# Mutating a nanobody against a bacterial DUF5615 domain-containing protein

The site on this bacterial DUF5615 domain-containing protein poses a problem of mixed chemistry. It is largely helical, with leucines and isoleucines lying among glutamates, an aspartate and a lysine. A binder has to cover the greasy side chains without stranding the neighbouring charges away from water or a partner.

Target sequence: MKLLLDQGLPRSTAILLRELGIDTIHIGEIGLSEAEDTEIIKMAREEGRVVVTLDADFHTLLALDEATFPSVIRIRIERLRAPALTELLLKVIDECEEELQQGAAVTIEPSRIRIRRLPLLPDV

Starting nanobody: QLQLVESGGGLVQAGGSMRLSCAASGSFIDSIMGWHRQAPGKQRELVAAILSSLASYDDSVKGRFTISRDNTKNTVYLQMNSLKVEDTAVYYCARHDVSDADRKYWGQGTQVTVSS

Backbone model:
Amino acid sequence: MKLLLDQGLPRSTAILLRELGIDTIHIGEIGLSEAEDTEIIKMAREEGRVVVTLDADFHTLLALDEATFPSVIRIRIERLRAPALTELLLKVIDECEEELQQGAAVTIEPSRIRIRRLPLLPDV
Amino acid sequence: QLQLVESGGGLVQAGGSMRLSCAASGSFIDSIMGWHRQAPGKQRELVAAILSSLASYDDSVKGRFTISRDNTKNTVYLQMNSLKVEDTAVYYCARHDVSDADRKYWGQGTQVTVSS
Repeated sequence: MKLLLDQGLPRSTAILLRELGIDTIHIGEIGLSEAEDTEIIKMAREEGRVVVTLDADFHTLLALDEATFPSVIRIRIERLRAPALTELLLKVIDECEEELQQGAAVTIEPSRIRIRRLPLLPDV
Repeated sequence: QLQLVESGGGLVQAGGSMRLSCAASGSFIDSIMGWHRQAPGKQRELVAAILSSLASYDDSVKGRFTISRDNTKNTVYLQMNSLKVEDTAVYYCARHDVSDADRKYWGQGTQVTVSS
């Protein structure tokens, strides 16, 4: 499982995840802190990385393009510092690995994990 | 001053078991603790790591090795089962503080030799 952390997440979370053996980069570590979301999606797709983000923009872009990859994890839990975020992501990877490998949009809320297989379609 | 002291290494026959210990001089409750190994002529590689109660393993040791920790003794363990000759290496304990992500501490290492 390979991750790409968006600019809104702590750089130190990428360091901690790598220490746990998970291939993780933070967008700022590769000099793309000001990259457009579409550029981030393209790079993540090419490298086979799951995008981790705090905002809804990636879900929206994937839906507009009817994309099947990359998978995206959106964190909707406030005030997560790097240690707690690291633990959360370890748990999500363990629980959702198959879906994330096949193309999914995952949203993490305080009381639940929501999983939608890609491509994202209009609400039914 | 943080110190890490490994113990438990030695010579073991292939298929055997061995348990490594790493005693820390202070609490590591908020740290990633890990075991790395370095075989002769190779780069040091991560074997297993633990944060809180969540453990991760290199694919080469999954199902054979178990990392665990005892917070009351400030000690982390590596239980190694079904040992193979390719597990022969110097094993290093490592600590990475989550509050200071750039700071990592190493023990001096313990030799594990697996003979066929």

Numbering runs sequentially along each chain and follows no antibody scheme. All structures and binding outcomes here are computed rather than measured.

In the starting model, the binder's I32, L46, A49 and L51 gather around target L20. From CDR3, V98 touches target L16 and P83, while H96 and K104 meet target E19. Each design is made from the best one so far, the reference, and compared with it.

## L51->N

The first design carries L51->N in CDR2 and is predicted to bind more loosely than the reference. The leucine lies against target L20, T86 and E87, whereas the asparagine design cannot be placed reliably on the target. The two side chains are similar in size, so the likely cost is trading a hydrocarbon surface for an amide that needs hydrogen-bond partners.

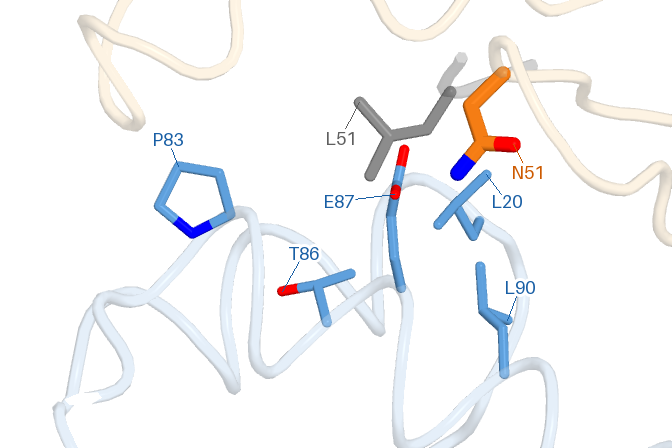
L51->N, with the old side chain in gray, the new one in orange, and target L20, P83, T86, E87 and L90 in blue. Dashes in these pictures mark polar contacts in a single prediction; a bond that most other predictions lack is treated as absent in the text.

## A49->I

For predicted binding, A49->I in CDR2 is a step backward. The alanine's methyl group rests on target L20, and with isoleucine the model finds no convincing arrangement of the complex. More hydrocarbon helps only where there is room, and there may be little here.

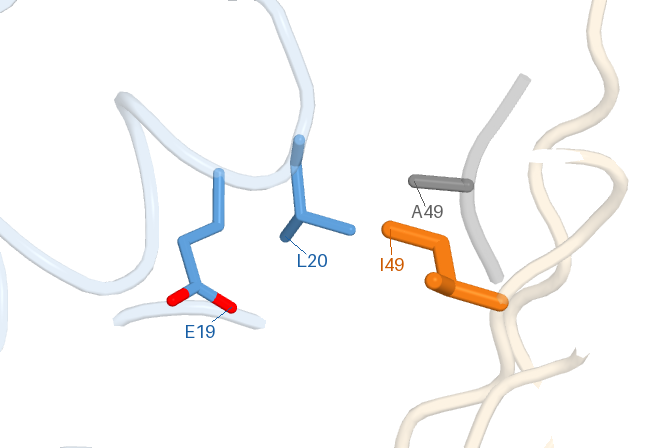
A49->I beside target E19 and L20.

## A49->G

If A49->G were made, binding would probably be compromised. Glycine removes the methyl that touches target L20, and the binder's placement becomes uncertain. An unfilled space or a more flexible backbone could be responsible.

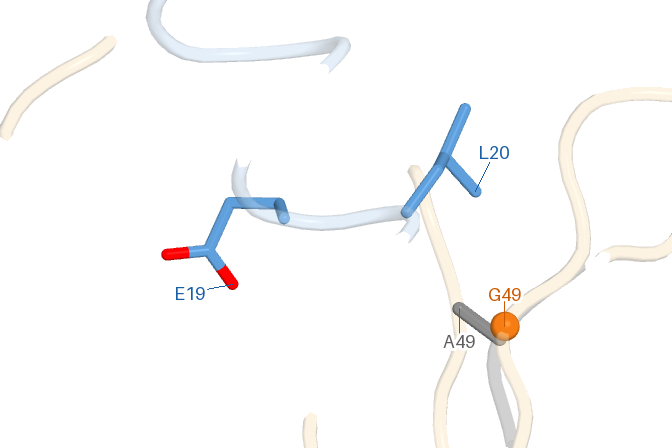
A49->G, shown with target E19 and L20.

## A49->V

With A49->V, the nanobody is modelled as a looser binder than the reference. Again, no trustworthy complex shows what becomes of the contact with target L20. Since glycine, valine and isoleucine all do worse than alanine, I infer a space suited to a single methyl group.

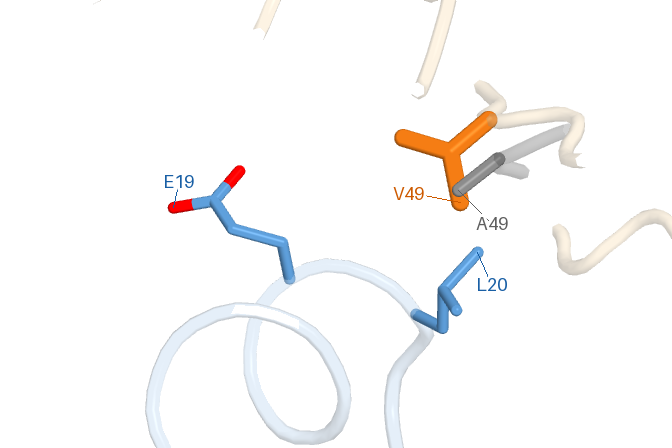
A49->V near target E19 and L20.

## V98->P

In computed binding, V98->P in CDR3 loses ground. Valine sits against target L16 and P83, but the proline design has no well-defined docking. Proline restricts the backbone and removes its amide hydrogen, so it may distort the loop.

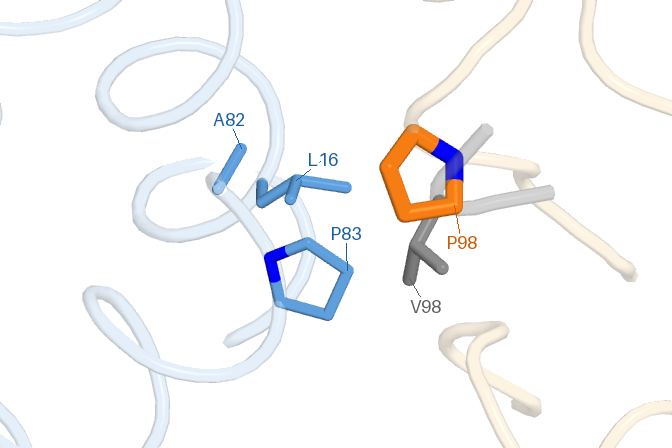
V98->P with target L16, A82 and P83.

## S56->R

Making S56->R in CDR2 would be expected to improve binding. Serine hydrogen-bonds to the backbone of target L20. Arginine instead lies along target L20, I22 and L90 and forms a salt bridge with D94, while the binder's framework L46 loses its contact with L20.

The exchange plausibly pays because arginine matches both sides of the site's chemistry, with a hydrocarbon stem for the nonpolar residues and a positive tip for the carboxylate. This design becomes the reference.

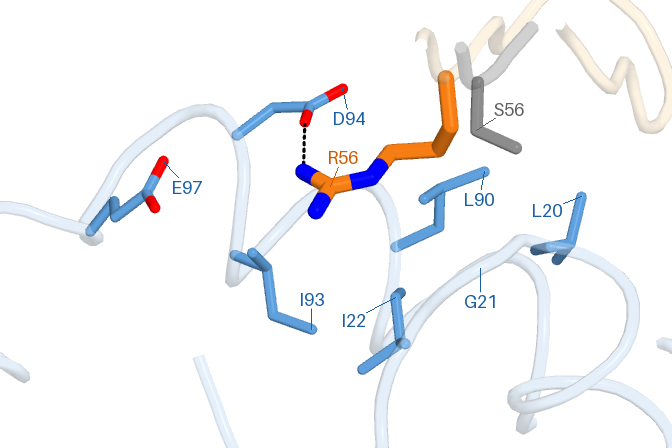
S56->R among target residues including L20, I22, L90 and D94.

## A55->V

The next mutation is A55->V in CDR2, and the prediction is looser binding. The alanine has no persistent target contact, yet valine leaves the complex poorly determined. Contacts do not explain this, though a branched side chain might disturb the binder's adjacent L54 and R56.

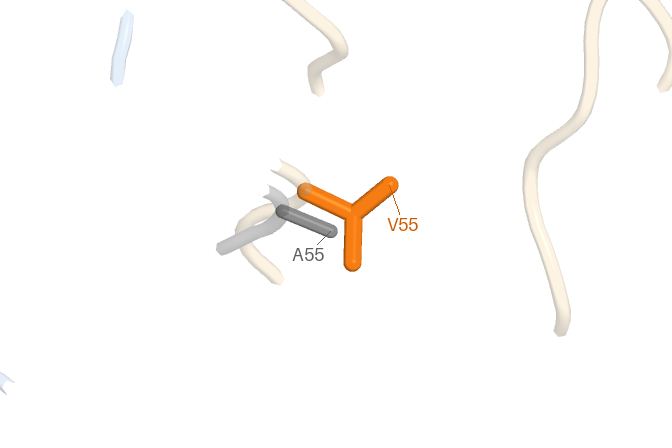
A55->V, with no target residue near enough to draw.

## S99->Y

For modelled binding, S99->Y in CDR3 is an improvement. Serine makes no lasting contact with the target, whereas tyrosine reaches target P83. Aromatic rings often sit favorably against proline rings, which probably accounts for the gain. Y99 joins R56 in the reference.

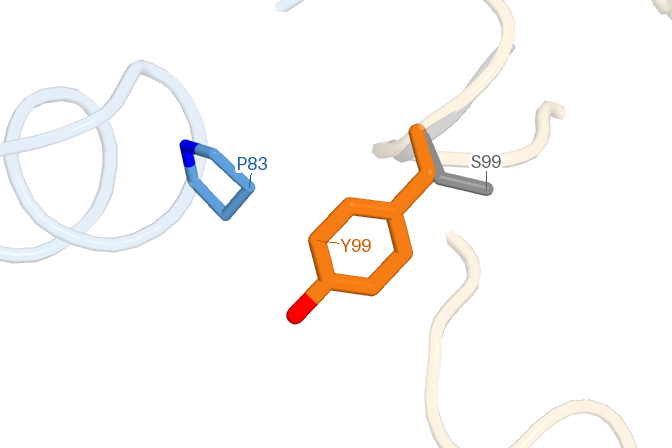
S99->Y beside target P83.

## I50->V

If I50->V were made in CDR2, binding would probably be about the same. Either side chain only grazes target L20, so the lost carbon seems to matter little. A hydrogen bond appears between binder S52 and target E87 without evident benefit, and I50 stays.

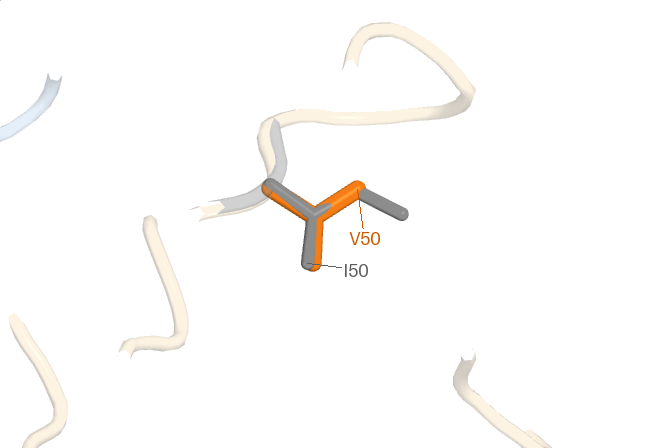
I50->V, with no target residue within drawing distance.

## D97->K

The design with D97->K in CDR3 is predicted to bind about as tightly as the reference. Both aspartate and lysine merely brush target L16. Indifference to a charge reversal suggests that this side chain contributes little to the interface, and D97 is retained.

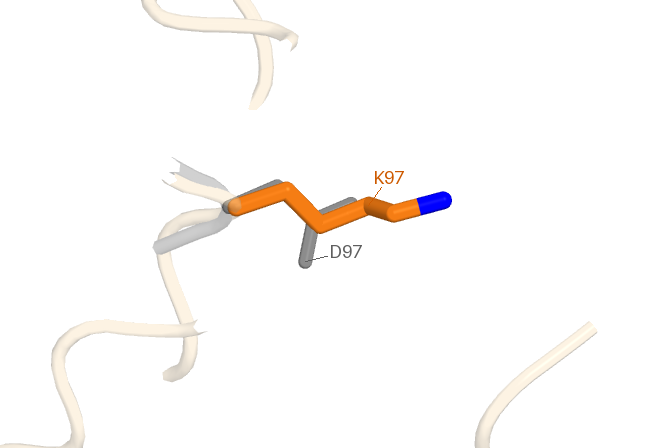
D97->K, with no target residue close enough to show.

## Y99->T

In predicted binding, Y99->T is a setback. The tyrosine's contact with target P83 disappears, and threonine finds no steady replacement. Serine and threonine both offer a hydroxyl, so tyrosine's advantage presumably comes from its ring and reach.

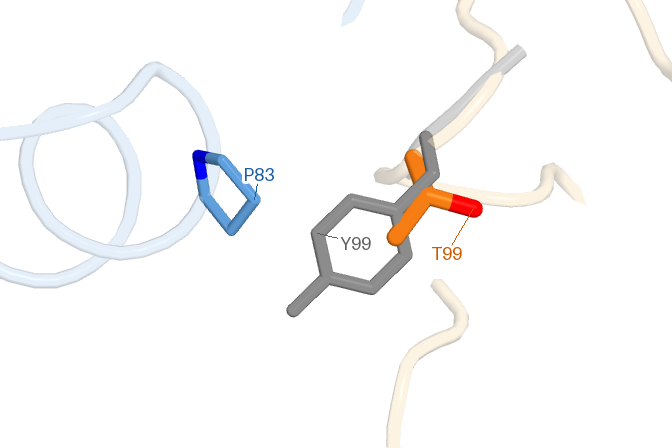
Y99->T, shown with target P83.

## S52->T

Introducing S52->T in CDR2 would be expected to weaken binding. Serine has only glancing contact with target E87, while threonine hydrogen-bonds to it, so the contacts alone do not account for the loss. An exposed hydrogen bond competes with water and may earn little, and the added methyl might strain the loop.

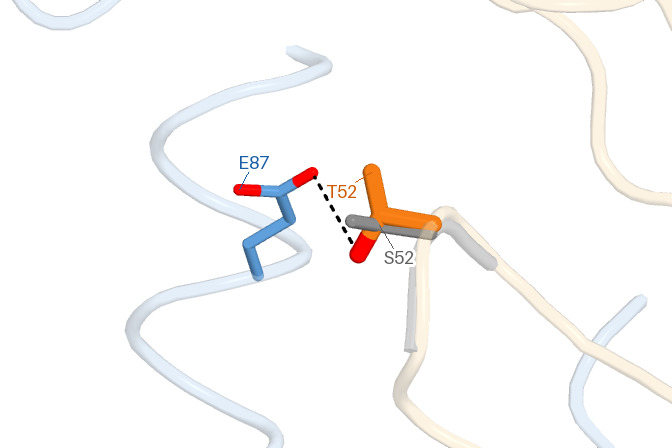
S52->T next to target E87.

## V98->F

With V98->F, the model gives a looser binder than the reference. Phenylalanine touches the same target residues as valine, L16 and P83, and binder R56 gains a hydrogen bond to the backbone of target L20. Nothing there explains the decline. Taken with the proline result, it suggests that valine's particular shape matters as well as its nonpolar character.

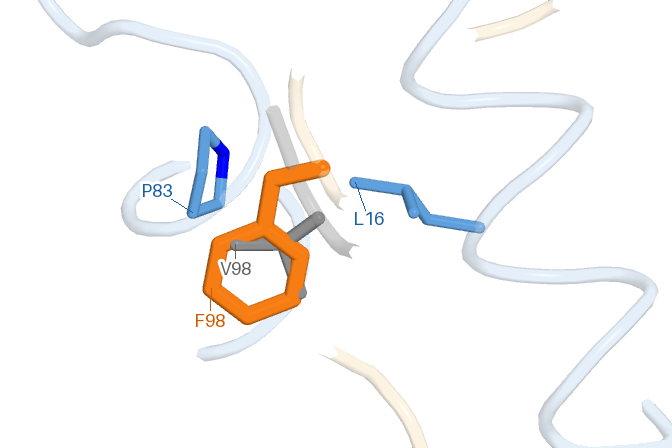
V98->F with target L16 and P83.

## H96->Y

For computed binding, H96->Y in CDR3 is a large step backward. Histidine rests against target E19, and tyrosine extends that contact to I15 and L16. Touching more of the target need not mean fitting it better: the larger ring may crowd the helix or hinder the solvation of E19.

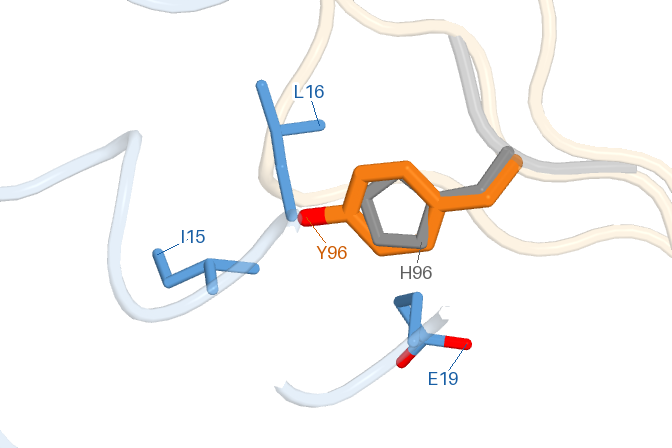
H96->Y beside target I15, L16 and E19.

## F28->I

If F28->I were made in CDR1, binding would probably improve. Neither residue has a consistent contact with the target, so the interface offers no direct explanation, although an effect on loop shape is possible. I28 is carried forward with R56 and Y99.

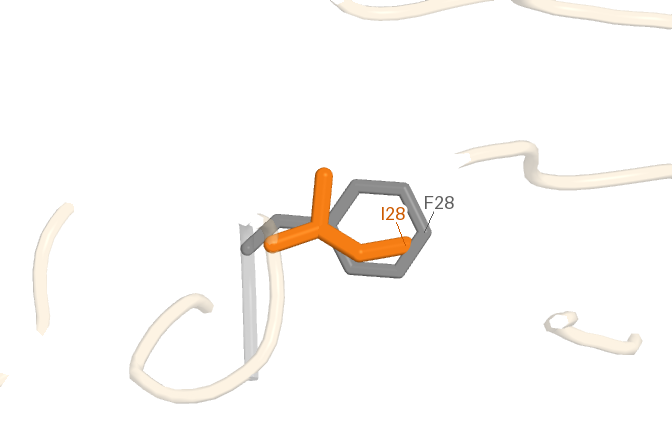
F28->I, with no target residue near enough to appear.

## A101->L

The design carrying A101->L in CDR3 is modelled as binding about as well as the reference. Alanine here touches target I15, and leucine adds S12 and L16. Binder H96 gains a hydrogen bond to target E19, but binder I32 and K104 lose their packing against that glutamate. The gains and losses may cancel, and A101 stays.

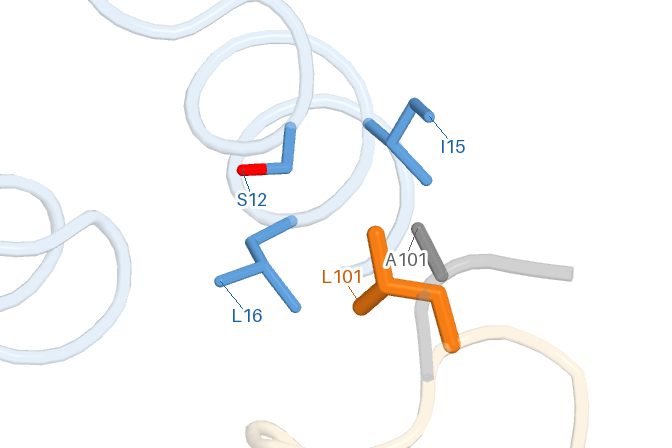
A101->L with target S12, I15 and L16.

## H96->V

In predicted binding, H96->V is an advance on the reference. Valine keeps histidine's contact with target E19, and binder A101 now also reaches target L16. With tyrosine far worse and valine better, I infer that a compact side chain here lets CDR3 settle against the helix. V96 enters the reference.

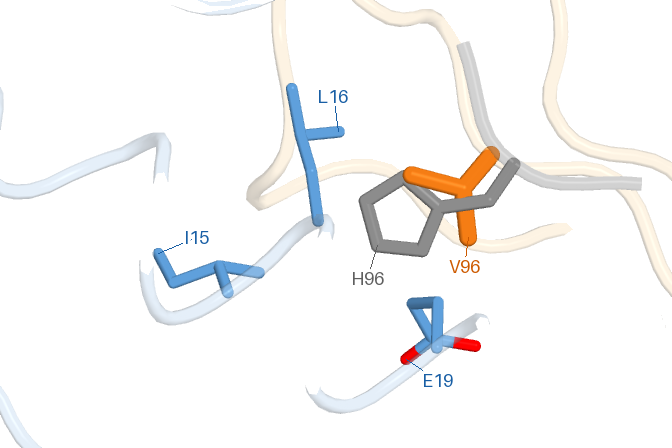
H96->V near target I15, L16 and E19.

## D97->N

Making D97->N would be expected to leave binding essentially unchanged. Asparagine, like aspartate, only skims target L16. Negative, positive and neutral side chains thus fare alike at this position, and the reference keeps D97.

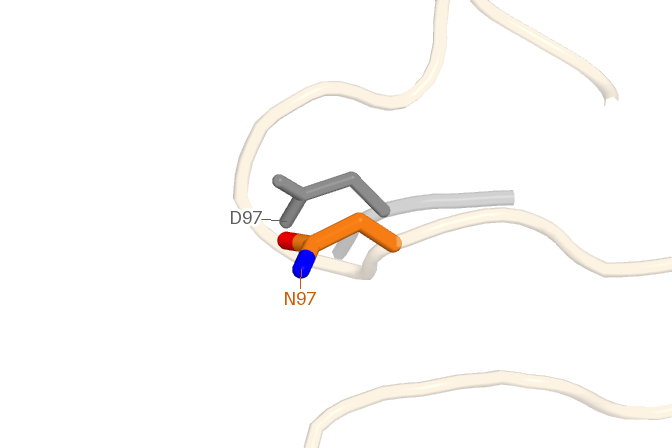
D97->N, with no target residue close enough to draw.

## F28->I, S56->R, H96->V and S99->Y together

The best design in the series combines these four mutations. It is predicted to bind far better than the starting nanobody, and its interface is modelled with confidence.

Final sequence: QLQLVESGGGLVQAGGSMRLSCAASGSIIDSIMGWHRQAPGKQRELVAAILSSLARYDDSVKGRFTISRDNTKNTVYLQMNSLKVEDTAVYYCARVDVYDADRKYWGQGTQVTVSS

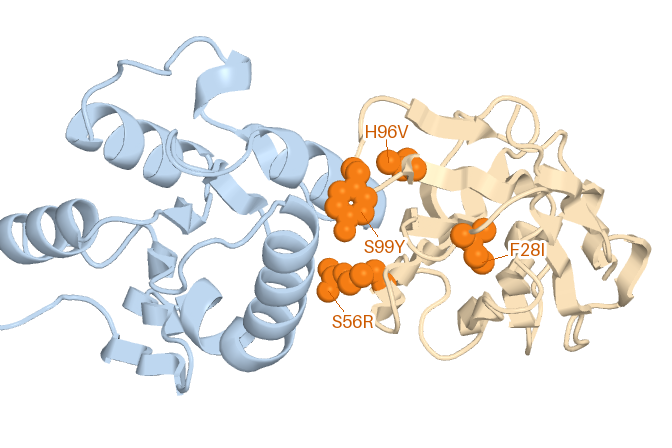
The whole final complex, with the target in pale blue, the binder in pale orange, and the side chains from F28->I, S56->R, H96->V and S99->Y as orange spheres.

The predictions favor a closely fitted nonpolar core. The binder's I32, A49 and L51 cover target L20, with alanine preferred at 49 and leucine over a polar amide at 51, while binder L54 lies against target E87, L90 and K91. In CDR3, they favor compact valines at 96, against target E19, and at 98, against target L16 and P83, along with an aromatic ring at 99 to reach P83.

Around that core, long positive side chains meet the target's acids: R56 pairs with target D94, and K104, which is not varied here, with target E19. Isoleucine is preferred to phenylalanine at binder position 28 for no visible reason, and positions 50, 97 and 101 tolerate the substitutions tried.

On the binder, the models argue against growing or shrinking A49, placing large rings at 96 or 98, putting proline at 98, shortening Y99, and adding branched side chains at 52 or 55. Extra contacts or hydrogen bonds alone are no assurance of tighter predicted binding.